# Designing a minibinder against Cas2

The target is the CRISPR-associated endoribonuclease Cas2 from Vineibacter terrae. Its binding site centres on an arginine-rich helical surface, with a few strand and loop residues alongside.

Target sequence: MTAVRTRYLVCYDVSDPSIRRMARRLTRLRNALKEDCLPVQYSVFLGDFTLAGCRGALTRIARIIDPSRDDVRLYPLPVNLQVHVIGRPILPDGIYTPIRHWTEPEGNAPR

Starting minibinder, 74 residues: MREELKAAQKIVAAYQGITNVSEEKFDSMVDLVVARGGEEALLNYAEQVRQGGPNMPEEEQFKFLDMFMDVLEQ

Predicted complex (target, then binder):
Amino acid sequence: MTAVRTRYLVCYDVSDPSIRRMARRLTRLRNALKEDCLPVQYSVFLGDFTLAGCRGALTRIARIIDPSRDDVRLYPLPVNLQVHVIGRPILPDGIYTPIRHWTEPEGNAPR
Amino acid sequence: MREELKAAQKIVAAYQGITNVSEEKFDSMVDLVVARGGEEALLNYAEQVRQGGPNMPEEEQFKFLDMFMDVLEQ
């Protein structure tokens, strides 16, 4: 009855000695995640799932990845998450989550 | 146009997880893309990556990957 939703940070690392296999599997994984998650960074997505939705996502991911080579993790996020950003975001602000920009104080930039 | 295409392919390659590619191989890929009339599609692919990832069909993504892999394997 109650459909509690939890936000997850979906993080992955796809590895294969064959560059072709690695890149194809990475492509399939990203395409599958885009169906119900929002991209945040190249290897990071933001999902918003019920318990059943999370299990479904895990099942779909498991069918794509190579469990002997790949590392996929889903981290549940707190409701009051505050994200601090340093540098230039790869993806546009405000599309996915509220973001606070942080810049390094001037006068200590070695390079 | 060639510099723009080469920059686009570099963005796509990074998105594909492909690193340690020589400048010569990127130039060869641009030649291949031009030969097949894929200039606008490559530019669009790179822009979609910048905006959060491709909205194009998976088979089209694989087509660019296969082209690049053919270049790298030569």

Along this surface, the target's positively charged R20, R24, R28, R30 and K34 are interspersed with nonpolar I19, M22, A23 and L26 and polar T27 and N31. Nothing here has been tested at the bench: all structures and effects on binding are computed predictions. Each design is made from, and compared with, the best one so far, called the current lead. At the outset this is the starting minibinder.

1. The substitution M1S changes the binder's first residue, a loop methionine with no steady hold on the target. The predicted binding call for M1S is a loss. Serine makes no lasting contact either, so the interface does not explain the result.

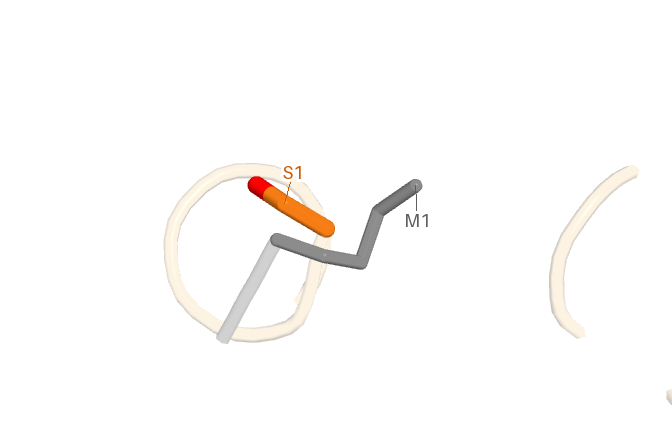
M1S, with the old side chain in gray and the new one in orange; target residues, blue in other close-ups, are too distant to appear. The close-ups each come from a single predicted structure, whose polar contacts are dashed; the text follows the consensus of the predictions, so the two can differ.

2. G52W and N55W put tryptophans into a binder loop, where G52 grazes target P39 and L91 and N55 hydrogen-bonds to target K34. Given this pair, predicted binding drops sharply. The binder cannot be placed reliably on the target. Bulky rings may crowd the site, or the loop may need glycine's flexibility, but the two effects cannot be separated.

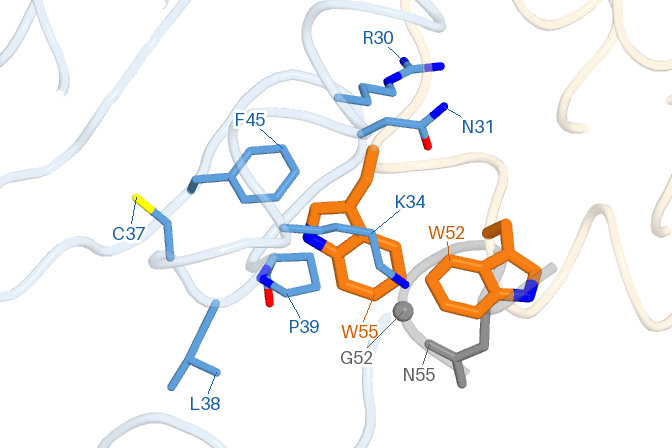
G52W and N55W, overlaid on the lead's pose, near target residues including N31, K34 and P39.

3. D66W replaces an aspartate in binder helix 4 that forms salt bridges with target R20 and R24. The binder bearing D66W is predicted to engage the target far less tightly than the current lead does. No dependable bound arrangement emerges. The likely reason is that a large neutral ring cannot balance the arginines' charge as a compact carboxylate does.

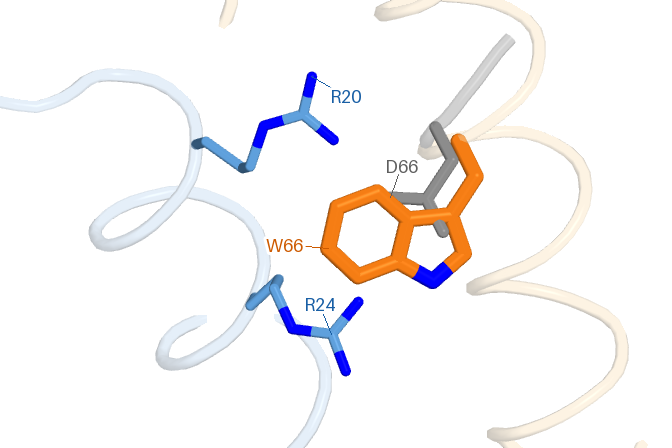
D66W, overlaid on the lead's pose, with target R20 and R24.

4. G53V alters a loop glycine whose backbone hydrogen-bonds to target K34, while Q61F alters a helix 4 glutamine that rests against target T27 and hydrogen-bonds to N31. After both substitutions, the computed affinity is much lower. The binder's position becomes uncertain. Valine restricts the backbone and phenylalanine lacks glutamine's hydrogen-bonding amide, so either could be responsible.

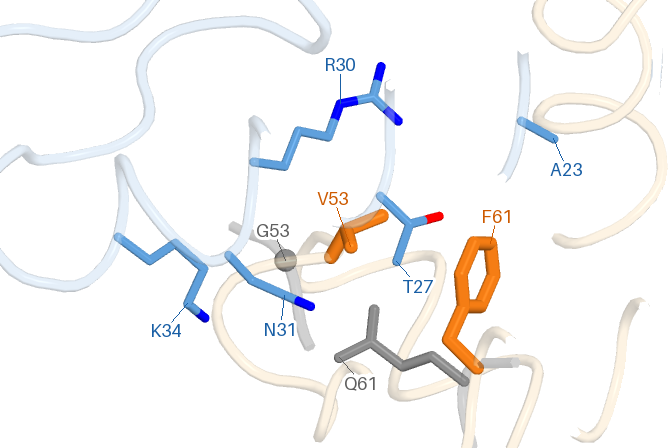
G53V and Q61F, overlaid on the lead's pose, near target residues including T27, N31 and K34.

5. Consider I18M with Q51N. The binder's loop residue I18 lies against target I19, and Q51 in helix 3 just brushes target L91. The pair is predicted to hurt binding. M18 still meets I19, but N51 has no stable contact, and the salt bridge from binder E58 to target R28 disappears. That loss may contribute, though it cannot be assigned to either substitution.

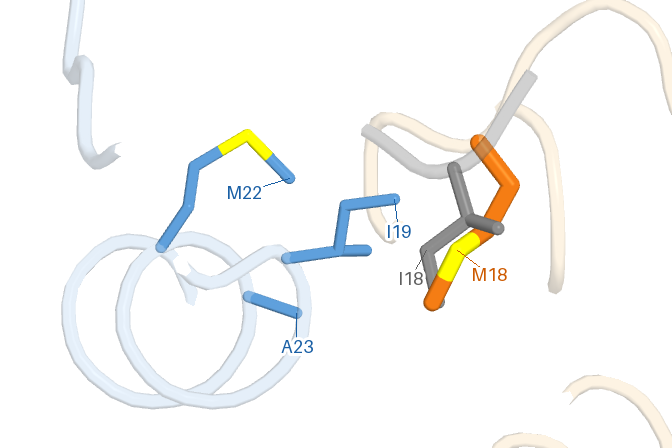
I18M beside target I19, M22 and A23.

6. L65S changes a helix 4 leucine that nestles against target A23 and R24. The computed binding call is a large loss. Serine only skims A23. A small polar side chain probably cannot replace the nonpolar surface that leucine offers to the alanine's methyl group and the arginine's hydrocarbon stem.

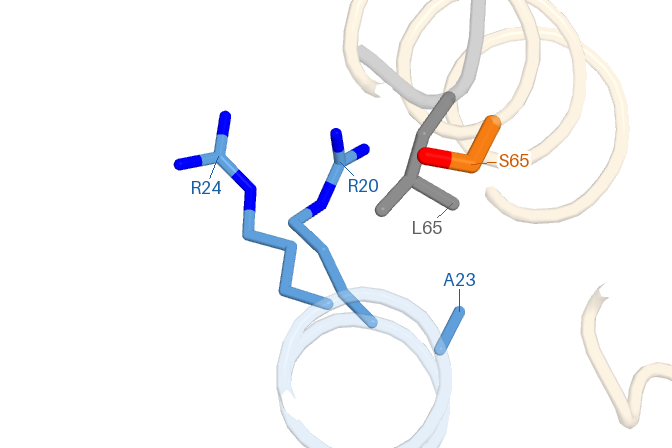
L65S with target R20, A23 and R24.

7. M69L exchanges a helix 4 methionine, in contact with target I19 and R20, for leucine. Given this substitution, modelled binding stays about level, and the current lead is retained. L69 keeps the contact with R20 but not with I19. Its similar volume and nonpolar character seem to make it an adequate replacement.

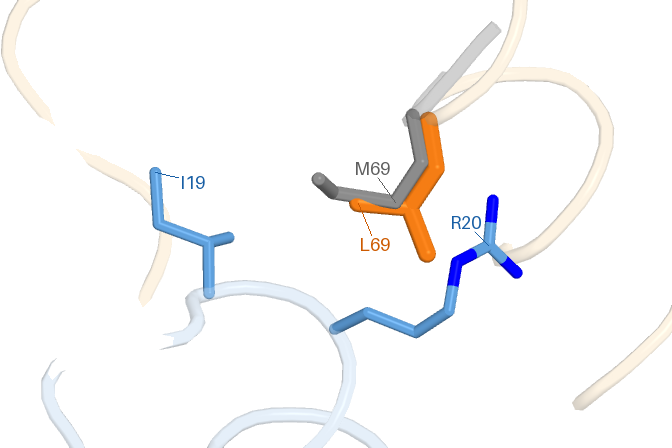
M69L beside target I19 and R20.

8. L65F puts an aromatic ring in place of the leucine lying against target A23 and R24. The binder bearing it is expected to engage the target much less tightly than the current lead does. The resulting complex is too uncertain for its contacts to be read. Phenylalanine is hydrophobic like leucine, so the likelier difficulty is fitting a broad, rigid ring between the helices.

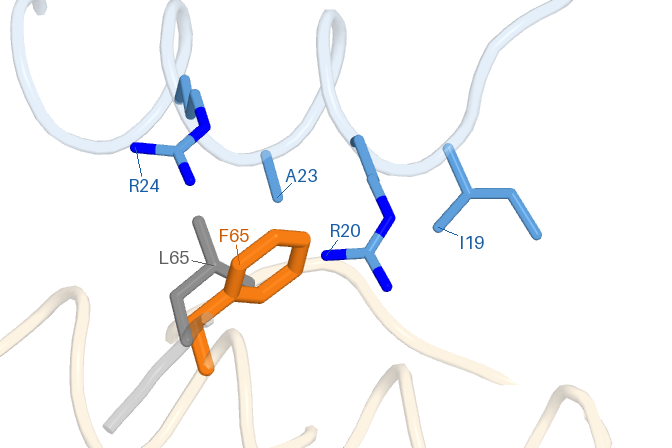
L65F with target I19, R20, A23 and R24.

9. F62L shortens a helix 4 residue whose ring spans target R24, T27 and R28. After F62L, the predicted affinity is higher, and this design becomes the current lead. Leucine stays against R24 and T27 while giving up R28. The smaller side chain may settle more easily among these residues, which suggests that fit can matter more than reach.

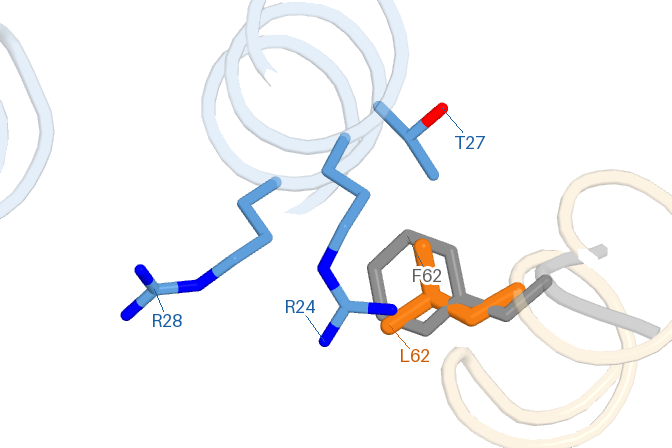
F62L with target R24, T27 and R28.

10. Take L65W next, which installs the largest side chain where leucine meets target A23 and R24. It is predicted to hurt binding severely. No trustworthy placement of the binder is found. Together with the phenylalanine result, this suggests that position 65 has too little room for an aromatic group.

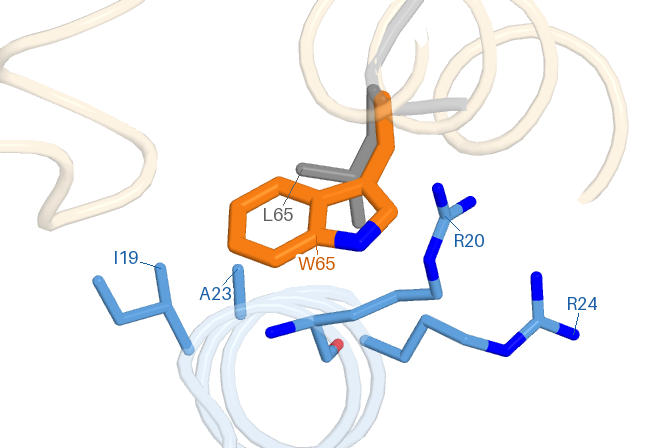
L65W, overlaid on the lead's pose, with target I19, R20, A23 and R24.

11. E73N replaces a glutamate near the end of helix 4 that forms a salt bridge with target R20. The modelled binding call for E73N is a loss. Asparagine has no persistent contact with the target, presumably because it is both shorter and uncharged.

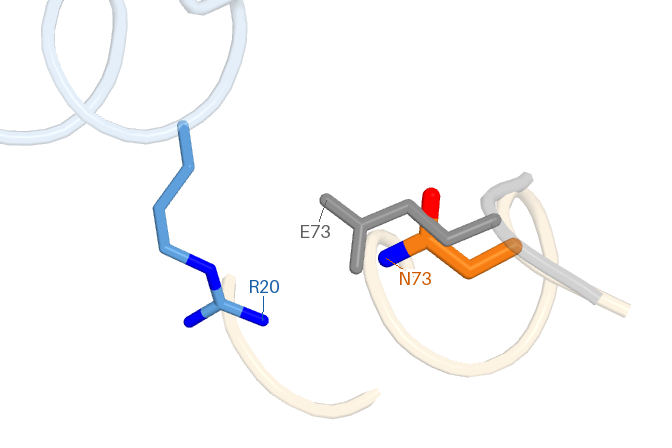
E73N and target R20.

12. E73I swaps the same glutamate, the partner of target R20, for a branched nonpolar residue. Given E73I, predicted binding drops. Isoleucine finds no steady partner, and binder D66 also loses its salt bridge to target R24. Since polar and nonpolar replacements both fall short, the negative charge is probably what counts here.

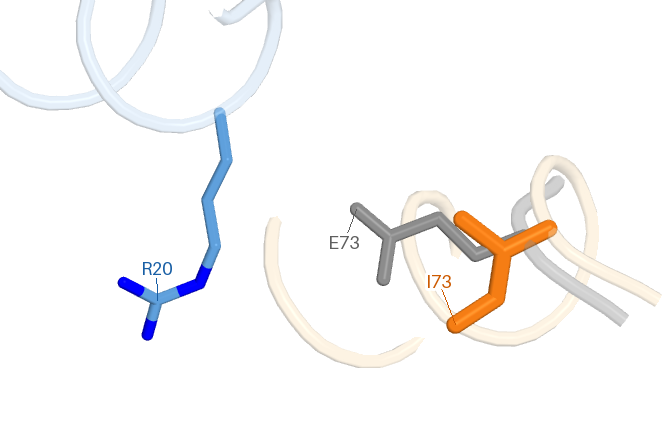
E73I and target R20.

13. E58K and D66E change acidic residues in helix 4. E58 lies against target R28, forms a salt bridge with it and hydrogen-bonds to N31, while D66 pairs with target R20 and R24. The binder bearing both substitutions is predicted to engage the target far less tightly than the current lead does. Its bound position is unresolved. Repulsion between lysine and R28 is a plausible cause, but the longer acid at position 66 may also contribute.

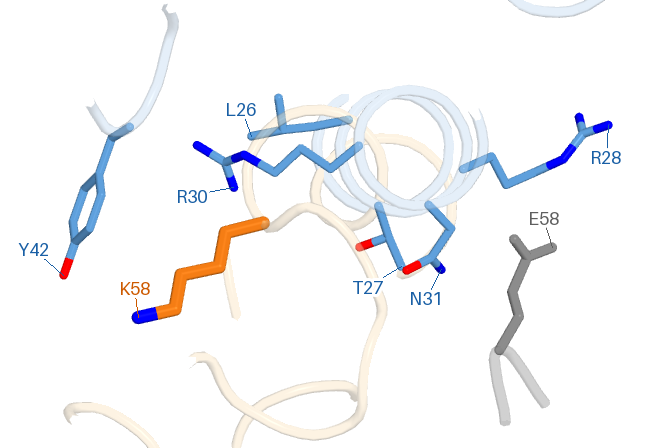
E58K, overlaid on the lead's pose, near target residues including T27, R28 and N31.

14. L65V trims the leucine that contacts target A23 and R24 to a smaller branched residue. After L65V, the computed affinity is higher, and the current lead now carries F62L and L65V. Valine keeps the contact with A23 but not R24, and binder I18 now reaches A23 as well. Valine may let the surfaces settle closer while preserving the nonpolar character that serine lacks.

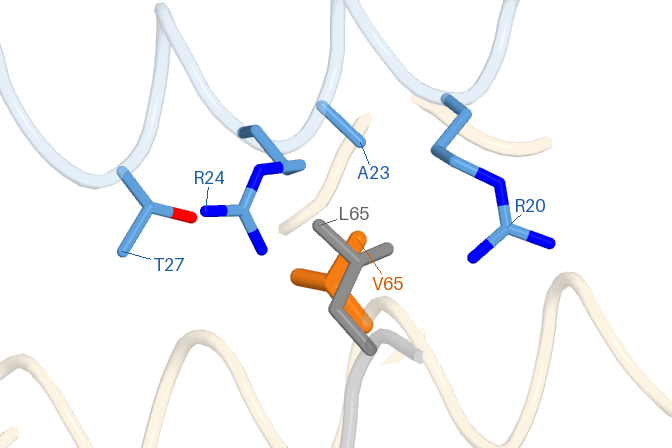
L65V with target R20, A23, R24 and T27.

15. Turn to Q16Y in helix 1, where glutamine makes only glancing contact with target M22, A23, L26 and R30. The substitution is predicted to hurt binding. Tyrosine lies against A23 and L26 and hydrogen-bonds to target T27, but binder I18 leaves A23 and binder N55 loses its hydrogen bond to target K34. The local gains may be outweighed by adjustments elsewhere.

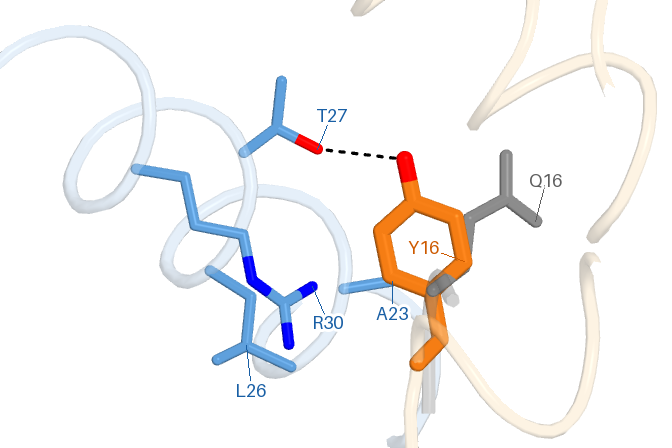
Q16Y with target A23, L26, T27 and R30.

16. M69F introduces a ring where methionine touches target I19 and R20. The predicted binding call is a heavy loss. F69 contacts I19, R20 and A23, and binder E58 picks up a salt bridge with target R28, yet binder I18 loses its hold on both I19 and A23. The ring appears to displace a well-fitted neighbour from the nonpolar patch.

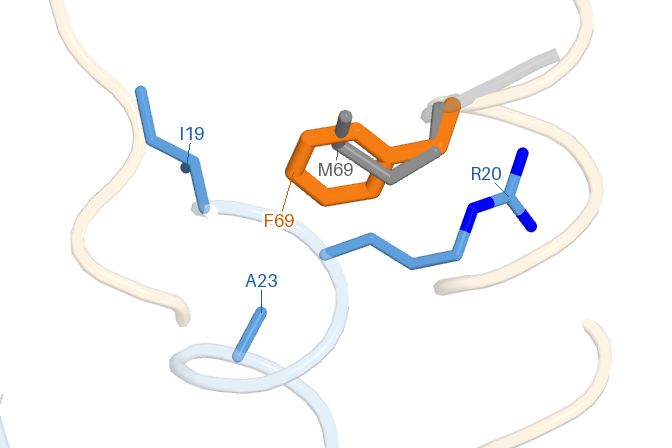
M69F with target I19, R20 and A23.

17. K63E reverses the charge of a helix 4 lysine that has no regular contact with the target. Given K63E, computed binding stays roughly level, and the substitution is not kept. Glutamate makes no steady contact either. Extra negative charge seems to offer little without a partner nearby, even against so basic a site.

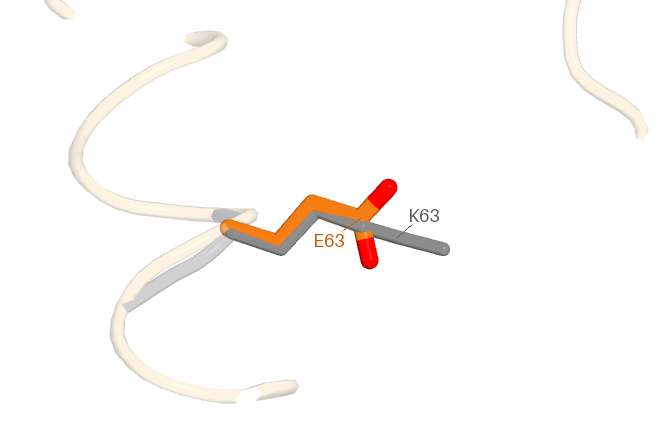
K63E, with no target residue near enough to be shown.

18. I18F enlarges the loop residue now resting on target I19 and A23, and Q61S shortens the glutamine that meets target T27 and hydrogen-bonds to N31. The binder bearing this pair is expected to engage the target far less tightly than the current lead does. No convincing complex is obtained. Crowding at position 18 and lost reach at position 61 are both possible, and this design cannot distinguish them.

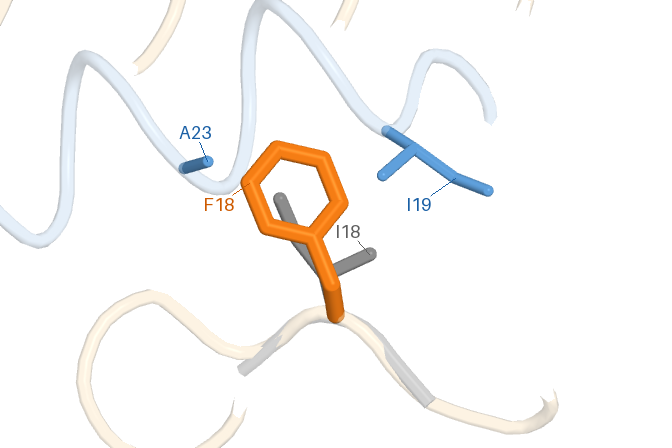
I18F, overlaid on the lead's pose, with target I19 and A23.

19. Q16Y and M69L are made together. In the current lead, Q16 lightly touches target M22, A23, L26 and R30, and M69 sits against target I19 and R20. After both substitutions, the predicted affinity is higher, and both are kept. Y16 again meets A23 and L26 and hydrogen-bonds to T27, while L69 contacts I19 and R20. There are apparent costs: binder I18 leaves A23, binder G53 and N55 lose their hydrogen bonds to target K34, and binder R50 approaches the like-charged target R88. Because Q16Y alone is unfavourable on the same lead and M69L alone is neutral on the starting binder, the two seem to depend on each other. Leucine may help the interface accommodate tyrosine, although the contacts do not show how.

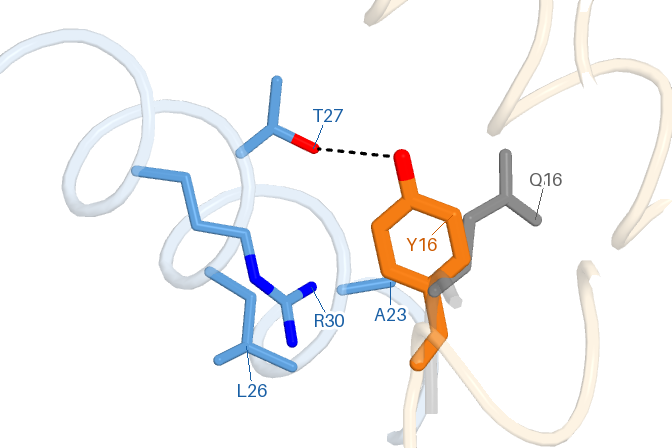
Q16Y in the paired design, with target A23, L26, T27 and R30.

The best design overall carries Q16Y, F62L, L65V and M69L. It is predicted to bind far better than the starting minibinder, and its interface is modelled with confidence.

Final sequence: MREELKAAQKIVAAYYGITNVSEEKFDSMVDLVVARGGEEALLNYAEQVRQGGPNMPEEEQLKFVDMFLDVLEQ

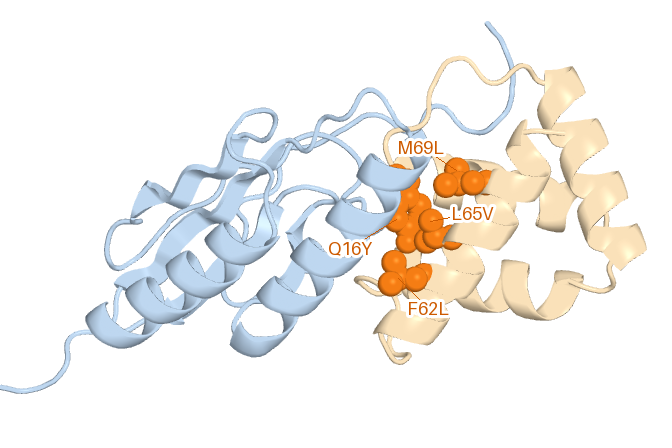
The whole final complex, with the target in pale blue, the binder in pale orange and side chains that differ from the start as orange spheres.

Against this target, the predictions favor a binder helix that places acids directly opposite the arginines. Binder D66, D70 and E73 gather around target R20, D66 also pairs with R24, and E58 pairs with R28. Binder E58 and Q61 supply hydrogen bonds to target N31. Beyond helix 4, binder Y15 rests on target R30 and Y42, binder V49 meets Y42, and the backbone of binder P54 hydrogen-bonds to target K34. Y15, V49, P54 and D70 are never varied, and E58 and Q61 change only in pairs, so their roles are inferred mainly from the modelled structure.

Among the charges, the predictions favor compact aliphatic side chains: leucine at binder position 62 against target R24 and T27, leucine at 69 against I19 and R20, and the original isoleucine at 18 against I19. Position 65 does best with valine, although it is not a main contact in the final complex. Tyrosine at 16 covers target A23 and L26 and bonds to T27, but is favored only alongside leucine at 69. The changes to avoid are aromatic rings at 65 or 69, serine at 65, and removal of the acids at 66 or 73. On the less direct evidence of paired substitutions, the predictions also discourage a positive charge at 58, loss of the glutamine at 61, and added bulk at 18 or in the loop from 52 to 55.